# Mutating a nanobody against a Tc1-like transposase

The target is a Tc1-like transposase DDE domain-containing protein from Streptomycetaceae.

Target sequence: MIGLYLDPPGGAVVLSIDEKTQIQALDRTQPVLPVAFGASEKRTADYVRHGTTNLFAALNVTTGEVLGECKPSRNGKDFLAFLKKAVKPHAGKDIHVVLDNLSTHTTPEVKEWLAKNPHVHFHFTPVGSSWLNQIEIWFGLLTRQSIRRGTFASVNVLIKQIRDYINTWNTTAKPFTWTATAGDVLAKVRLVATNAKKLVNNNAN

Starting nanobody, numbered sequentially rather than by an antibody scheme: EVQLVESGGGVVQPGGSLRLSCVASRIDDDIDGIAWYRQTPGNQRDWLATITDTGSTYYADSVKGRFTVSRDNAKNTVYLQMNSLRPEDTALYYCRDVLYNYWGQGTLVTVSS

Predicted structure:
Amino acid sequence: MIGLYLDPPGGAVVLSIDEKTQIQALDRTQPVLPVAFGASEKRTADYVRHGTTNLFAALNVTTGEVLGECKPSRNGKDFLAFLKKAVKPHAGKDIHVVLDNLSTHTTPEVKEWLAKNPHVHFHFTPVGSSWLNQIEIWFGLLTRQSIRRGTFASVNVLIKQIRDYINTWNTTAKPFTWTATAGDVLAKVRLVATNAKKLVNNNAN
Amino acid sequence: EVQLVESGGGVVQPGGSLRLSCVASRIDDDIDGIAWYRQTPGNQRDWLATITDTGSTYYADSVKGRFTVSRDNAKNTVYLQMNSLRPEDTALYYCRDVLYNYWGQGTLVTVSS
């Protein structure tokens, strides 16, 4: 898993794929009051909820480019349709897909498609290892920089703002790893392993 | 998690036949879809054939009609039957779990007189 991010196979493409579910189109009816830092309970402004959408997204780990598609549902057929779109630009290359192990990602239709497309390789993240899936970091940026700063009179307005965020992101896209060195990632991995060994040794006392 | 082991490689004359096996190393693990690849020195691995967990088969054009992939679920084994072997079929042969992307260690096939 980590080796795909740090030293991908030559000529291969690495995609980080996930879904962000139940993104709400919130319409603020009053000015948003400043949130006091350190307050034990934040006062919520009145909102009108106009519906939700789901977002499928693929991050090209090498380029930092994002492909995104909003859908009203996120079933296995939606996933497979999105996966086909995400891999299509990379014809002729080996494609490594980092994703979580959900039942919608392991349907008979996905398995059959993988059998027909032997250049596509799934790499499932372990349970509780969302920090290994770089698209989750990007979802955090989308939420903080776009969704939480907006007001949306409809789901279609929300979808347009998500598309606009992606288009802007892609004009200056760079790999996430430019903000962290390979040494920084390996140090975090070593620290986790060291702390786990420390914990086991202390319990053995 | 599935651990895969290839066997059945060896030396065979041109025009000959050979059957490779791919097994899961743990008796309680069921194998899923399995794809066969081969690799010559200095080249990328080439896909040859795939068999799904339900028995559907797919072949690369270069081996259609000569190679047949099959499975025996009772033995938790996938086979690659290679007929009409040519010197250019000389390679290290690998099996891969299609869904979870686990690889075997490879088994060497040499086709020479």
């Amino acid at each position: 898993m980590i080796g795909l991010y740090l030293d991908p196979p030559g000529g291969a493409v690495v995609l980080s794929i996930d879904e962000k579910t139940q993104i709400q189109a919130l319409d603020r009816t009053q000015p948003v009051l400043p949130v006091a830092f350190g307050a034990s309970e934040k006062r919520t402004a009145d909102y009108v909820r106009h519906g939700t959408t789901n977002l499928f997204a693929a991050l090209n780990v090498t380029t930092g480019e994002v492909l995104g598609e909003c859908k009203p549902s996120r079933n296995g057929k939606d996933f497979l349709a999105f996966l086909k779109k995400a891999v299509k630009p990379h014809a002729g290359k080996d494609i490594h897909v980092v994703l979580d192990n959900l039942s919608t990602h392991t349907t008979p239709e996905v398995k059959e498609w993988l059998a027909k497309n032997p250049h596509v390789h799934f790499h499932f993240t372990p349970v509780g290892s969302s920090w290994l899936n770089q698209i989750e970091i990007w979802f955090g940026l989308l939420t903080r920089q776009s969704i939480r700063r907006g007001t949306f009179a409809s789901v279609n307005v929300l979808i347009k703002q998500i598309r606009d965020y992606i288009n802007t992101w892609n004009t200056t896209a760079k790999p996430f790893t430019w903000t962290a060195t390979a040494g920084d990632v390996l140090a975090k991995v070593r620290l986790v392993a060291t702390n786990a060994k420390k914990l086991v040794n202390n319990n053995a006392n | 998690e599935v651990q895969l082991v290839e066997s059945g490689g060896g030396v065979v004359q041109p025009g000959g036949s050979l059957r490779l096996s791919c097994v899961a190393s743990r008796i309680d693990d069921d194998i899923d879809g399995i794809a066969w690849y081969r690799q010559t020195p200095g080249n990328q691995r080439d896909w040859l054939a795939t068999i799904t967990d339900t028995g559907s088969t797919y072949y690369a054009d270069s081996v259609k009609g000569r190679f047949t992939v099959s499975r025996d679920n009772a033995k938790n084994t996938v086979y690659l039957q290679m007929n009409s072997l040519r010197p250019e079929d000389t390679a290290l042969y690998y099996c891969r779990d299609v869904l979870y992307n686990y690889w075997g260690q490879g088994t060497l096939v040499t086709v020479s007189s």

All structures and binding effects here are computed predictions, with no experimental measurement behind them.

1. What happens when the starting binder takes T52->N and Y58->I, both in CDR2? The pair is predicted to impair binding and is dropped. The binder's T52 only grazes the target, but Y58 hydrogen-bonds to target E112 and lies against the helical residues E112, A115 and K116. The variant has no reliable pose. Isoleucine lacks both tyrosine's hydroxyl and its broad ring, a plausible cause, although either mutation could contribute.

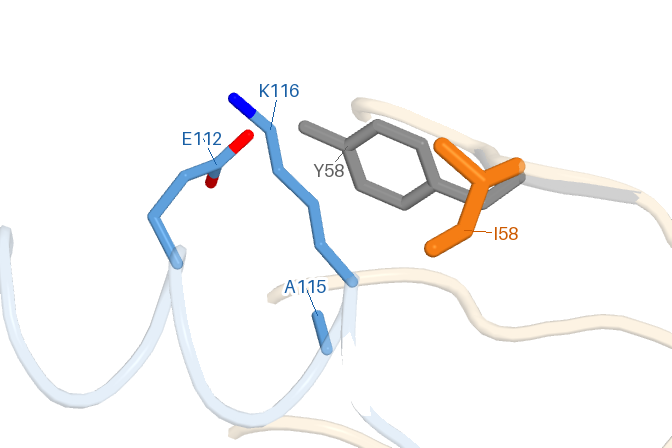
Y58->I beside target E112, A115 and K116, overlaid on the earlier pose, with the old side chain gray, the new one orange and target residues blue. Here and below, any dashes link polar atoms that lie close in one sampled model; the text goes by what most predictions agree on, which may be fewer bonds.

2. How does Y58->L fare together with R96->G and L99->E in CDR3? This is a large predicted loss, so the starting design stays. Binder R96 hydrogen-bonds to target H121 and the backbone of P118 and V120, while binder L99 nestles against target T106, K111 and F124. Glycine removes the arginine's reach, glutamate puts a charge where a hydrocarbon sat, and the Y58 hydroxyl goes too. Any of these could explain why no convincing complex emerges.

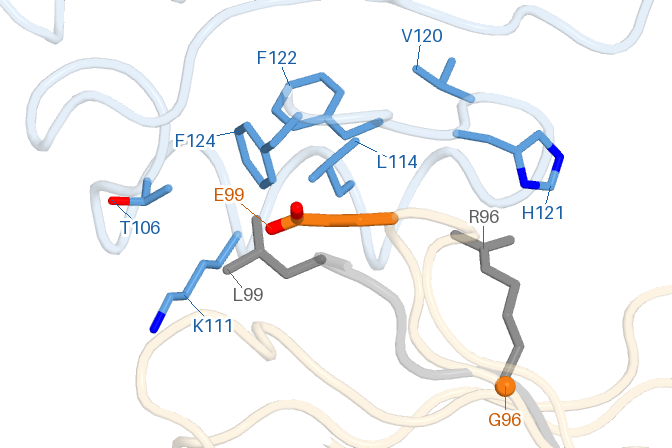
L99->E and R96->G, overlaid on the earlier pose, with target residues including K111, V120, H121 and F124.

3. What about Y100->W alone, in CDR3? It is predicted to be harmless, with no clear gain, and is not kept. The tyrosine rests on target F124; tryptophan keeps that contact and also reaches the target's loop residue N101. There seems to be room for a larger ring, but an added contact need not mean better predicted binding.

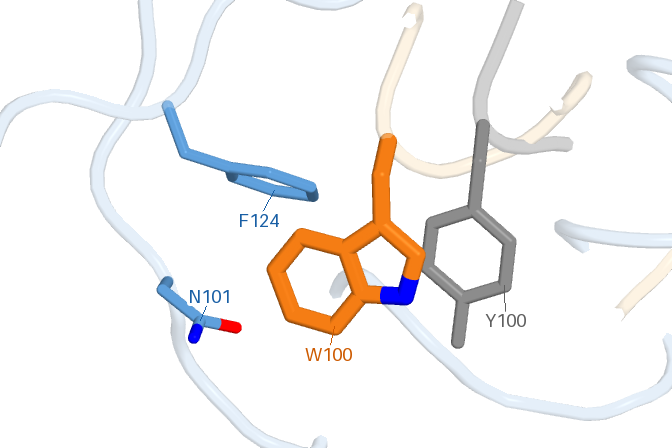
Y100->W beside target N101 and F124.

4. Suppose S56->G in CDR2 comes with L99->Y? The combination is expected to reduce affinity sharply and is discarded. Binder S56 merely brushes target E112, so little direct contact is at stake there, though glycine may loosen the loop. Tyrosine may be too bulky for leucine's place among target T106, K111 and F124. Without a dependable pose, both explanations remain guesses.

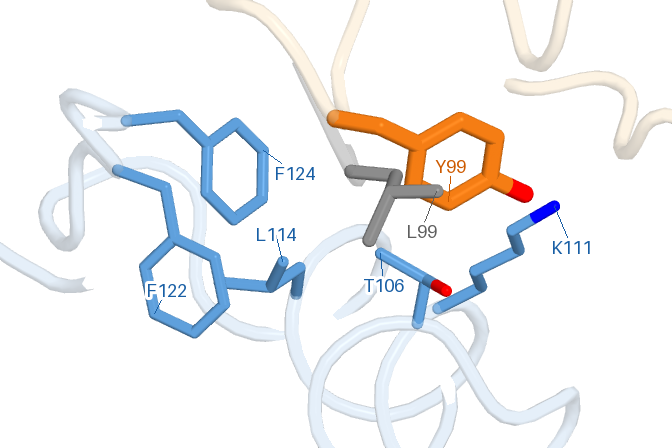
L99->Y among target T106, K111, L114, F122 and F124.

5. What does T52->S do by itself? It is predicted to improve binding and gives the best design so far. Where threonine only skims target E112 and A115, serine hydrogen-bonds to E112, and binder S56 now does so too. Shedding a methyl group probably lets the hydroxyl approach the carboxylate. The gain comes even though binder D53 now sits near the like-charged E112 and binder V98 loses its packing against target L114.

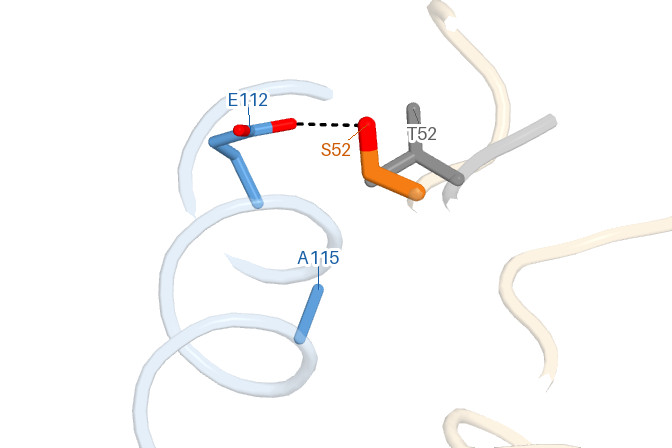
T52->S beside target E112 and A115.

6. With S52 in place, what comes of S56->N plus Y100->W? The result is a predicted gain, and both mutations are carried forward. Binder N56 keeps the hydrogen bond to target E112 and also packs against it, while W100 again spans target N101 and F124. Since tryptophan made little difference in step 3, the longer polar side chain at 56 is the likelier contributor, but the background has changed and N56 is not tested alone.

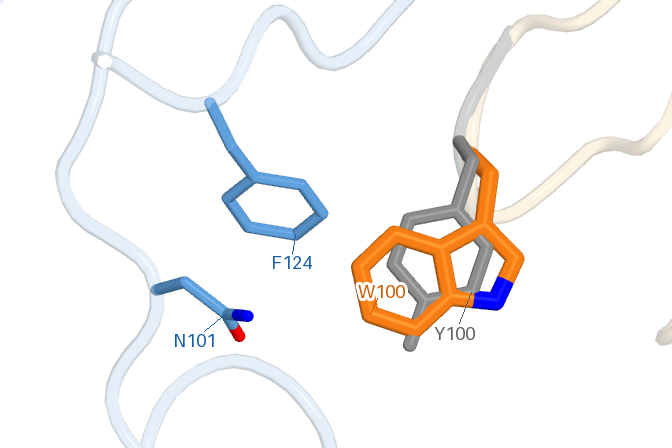
Y100->W with target N101 and F124.

7. Where do Y58->D and, in CDR3, V98->W lead? They are predicted to be very harmful, and neither is kept. In the best design so far, V98 fits against target L114 and A115, while Y58 bonds to target E112 and covers A115 and K116. Aspartate would bring negative charge toward E112, and tryptophan may crowd the helix. The variant cannot be placed with any certainty, and the two effects cannot be separated.

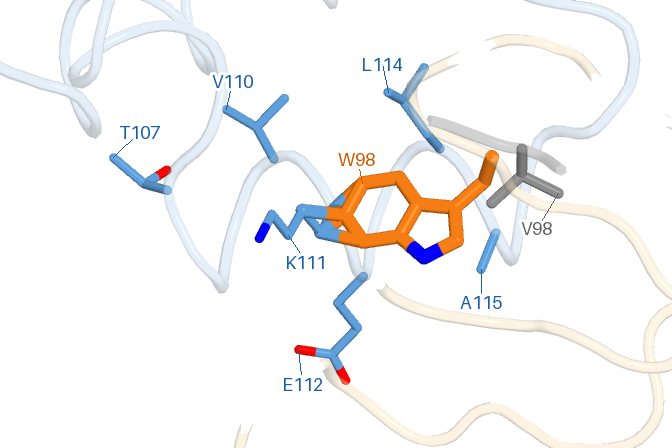
V98->W with target residues including V110, K111, L114 and A115.

8. And V98->T on its own? This mutation is expected to reduce affinity, so valine stays. Threonine has nearly the same shape but trades a methyl for a hydroxyl, and it hardly touches target L114 and A115. The salt bridge from binder D53 to target K111 also disappears. With size almost unchanged, the inference is that this patch prefers a nonpolar partner.

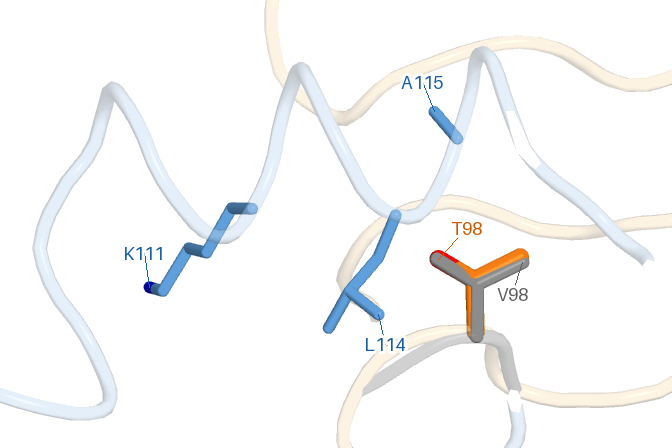
V98->T beside target K111, L114 and A115.

9. What follows from D53->Y in CDR2 with L99->N and Y102->F in CDR3? Predicted binding is about unchanged, and the best design so far stands. The pose, however, is different. Binder residue 53 leaves target K111 to lie against K160 and R163, hydrogen-bonding to the latter. Binder residue 99 leaves target T106, K111 and F124 for I166 and the backbone of G68, while residue 102 makes no steady contact in either form. A similar outcome on another surface does not show that the original interface tolerates these mutations.

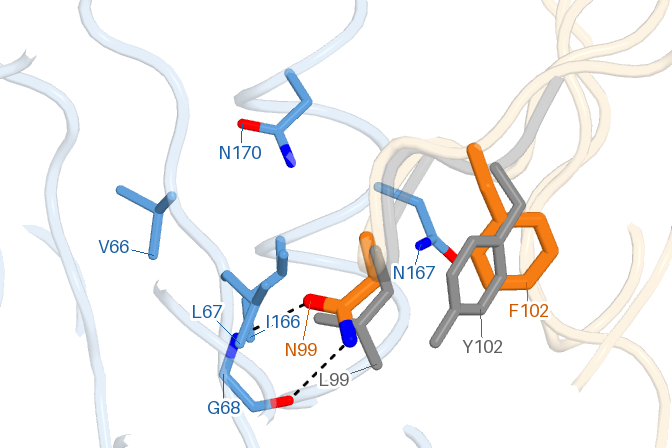
L99->N and Y102->F, with the old binder overlaid on the new pose and target residues including G68, I166 and N167.

10. How does the binder respond to T50->L in CDR2 with V98->Y and N101->Y in CDR3? The set is predicted to impair binding severely and is left behind. Binder T50 and V98 both sit against target A115, and the binder's N101 hydrogen-bonds to H121 on a target strand. Every replacement is larger, so crowding could be why no clear pose is found.

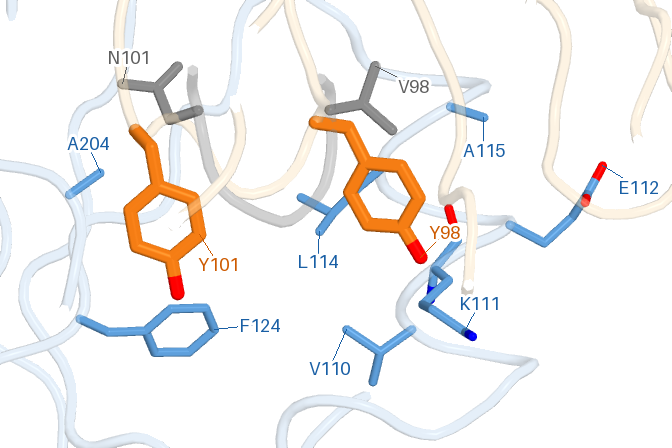
N101->Y and V98->Y, overlaid on the earlier pose, with target residues including L114, A115 and F124.

11. What if N101->Y is paired instead with T50->M and V98->L? Again there is a large predicted loss, and nothing is kept. Methionine is flexible and leucine preserves valine's nonpolar character, yet the binder finds no settled position. The space against target L114 and A115 may suit only small side chains, or the tyrosine shared with step 10 may do the damage by disrupting the bond to target H121.

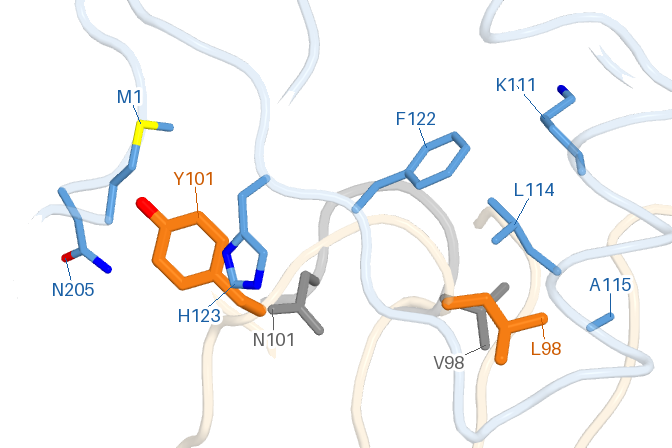
N101->Y and V98->L, overlaid on the earlier pose, with target residues including L114, A115, F122 and H123.

12. What is the effect of N56->Y with N101->L? A steep fall in affinity is expected, so both asparagines remain. Their amides hydrogen-bond to the target, N56 to E112 and N101 to H121. Leucine's side chain cannot make such a bond, and tyrosine holds its hydroxyl much farther out. Lost polar pairing is a reasonable reading, though there is no trustworthy pose to confirm it.

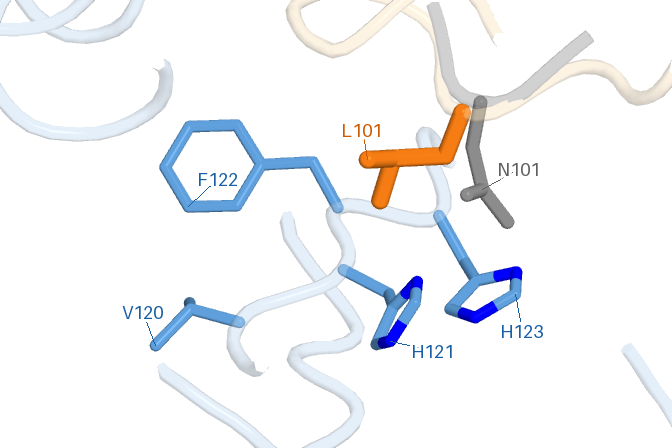
N101->L, overlaid on the earlier pose, beside target V120, H121, F122 and H123.

13. How about D32->N in CDR1, along with D53->E and L99->Q? Together they are predicted to be strongly harmful and are set aside. Binder D32 and D53 both form salt bridges with target K111, against which L99 also packs. The mutations neutralize one acid, lengthen the other and make the leucine position polar. The surroundings of K111 thus change all at once, no credible pose remains, and no single mutation can be blamed.

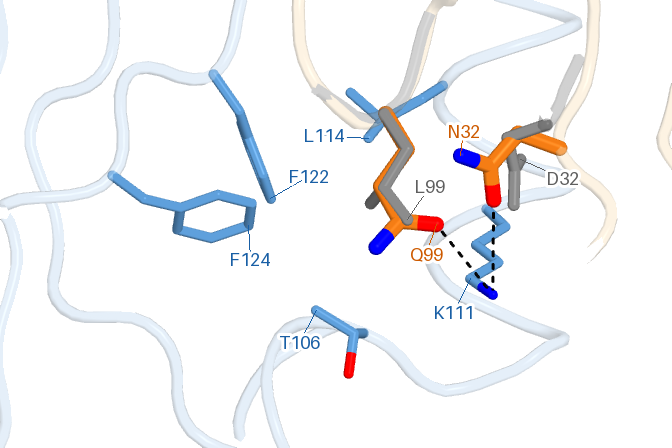
L99->Q and D32->N with target T106, K111, L114, F122 and F124.

14. What does L99->R do alone? It is expected to reduce affinity greatly, and leucine is retained. This one mutation is enough to leave the complex without a well-defined arrangement. Arginine would bring a long, positively charged side chain next to target K111, in a spot where leucine also meets T106 and F124. The site appears to want a compact hydrophobic group, which fits the other replacements tried here.

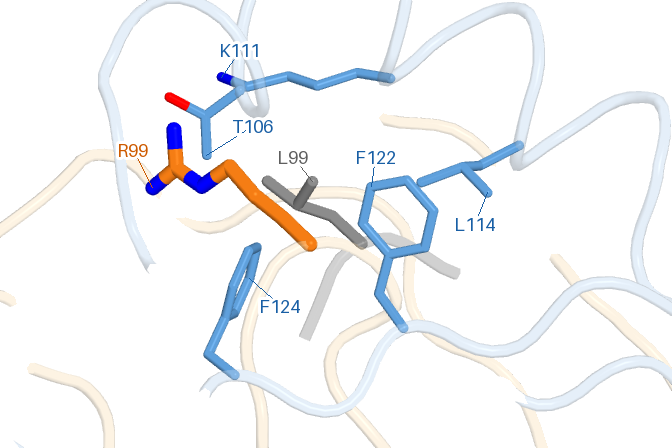
L99->R among target T106, K111, L114, F122 and F124.

15. What happens with D29->S, I31->L and D32->N, all in CDR1? They are predicted to be helpful, and all are kept. Binder positions 29 and 31 have no lasting contact with the target before or after, and N32 gives up the salt bridge to target K111 for a glancing touch. The contacts do not explain the gain. They do suggest that this salt bridge is dispensable here, where binder D53 still pairs with K111.

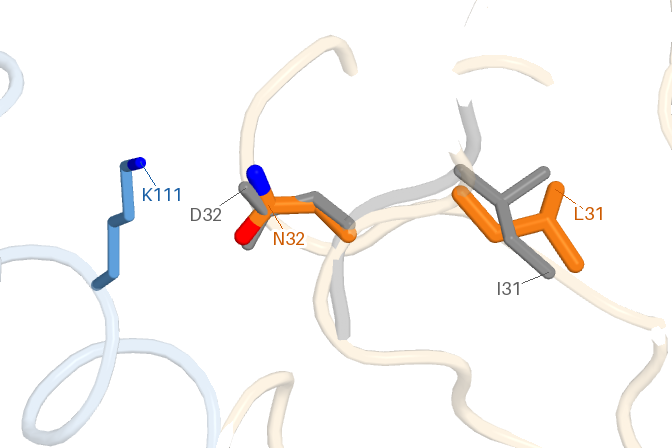
D32->N and I31->L with target K111.

The best design overall comes from step 15 and carries D29->S, I31->L, D32->N, T52->S, S56->N and Y100->W. Together these are expected to enhance affinity greatly over the start, with a well-defined modelled interface.

Final sequence: EVQLVESGGGVVQPGGSLRLSCVASRIDSDLNGIAWYRQTPGNQRDWLATISDTGNTYYADSVKGRFTVSRDNAKNTVYLQMNSLRPEDTALYYCRDVLWNYWGQGTLVTVSS

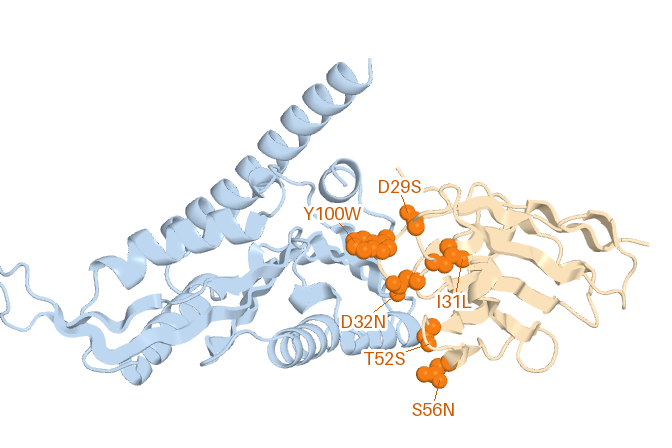
The final complex, with the target pale blue, the binder pale orange and side chains that differ from the start as orange spheres.

So what does this target want from a binder? Around target E112, the predictions favor neutral hydrogen-bond donors, supplied by binder S52, T54, N56 and Y58, whose ring also covers target A115 and K116. Nearby they favor modest nonpolar side chains: valine at binder position 98 against target L114, and leucine at 99 among target T106, K111 and F124. Binder T50 rests on target A115, D53 offers K111 an opposite charge, and either tyrosine or tryptophan at 100 can lie on target F124.

Along the target's strand and adjoining loop, the favored design keeps binder R96 and N101 hydrogen-bonded to target H121. Framework residues Y37 and W47 meet target P118, and Q44 bonds to the backbone of target G10, though none of these framework positions is varied.

The predictions argue most directly against polar threonine at 98 and arginine at 99. Less certainly, because the mutations come in groups, they disfavor extra bulk at 50 and 98, glycine or tyrosine at 56, and replacing the binder's Y58, R96 or N101.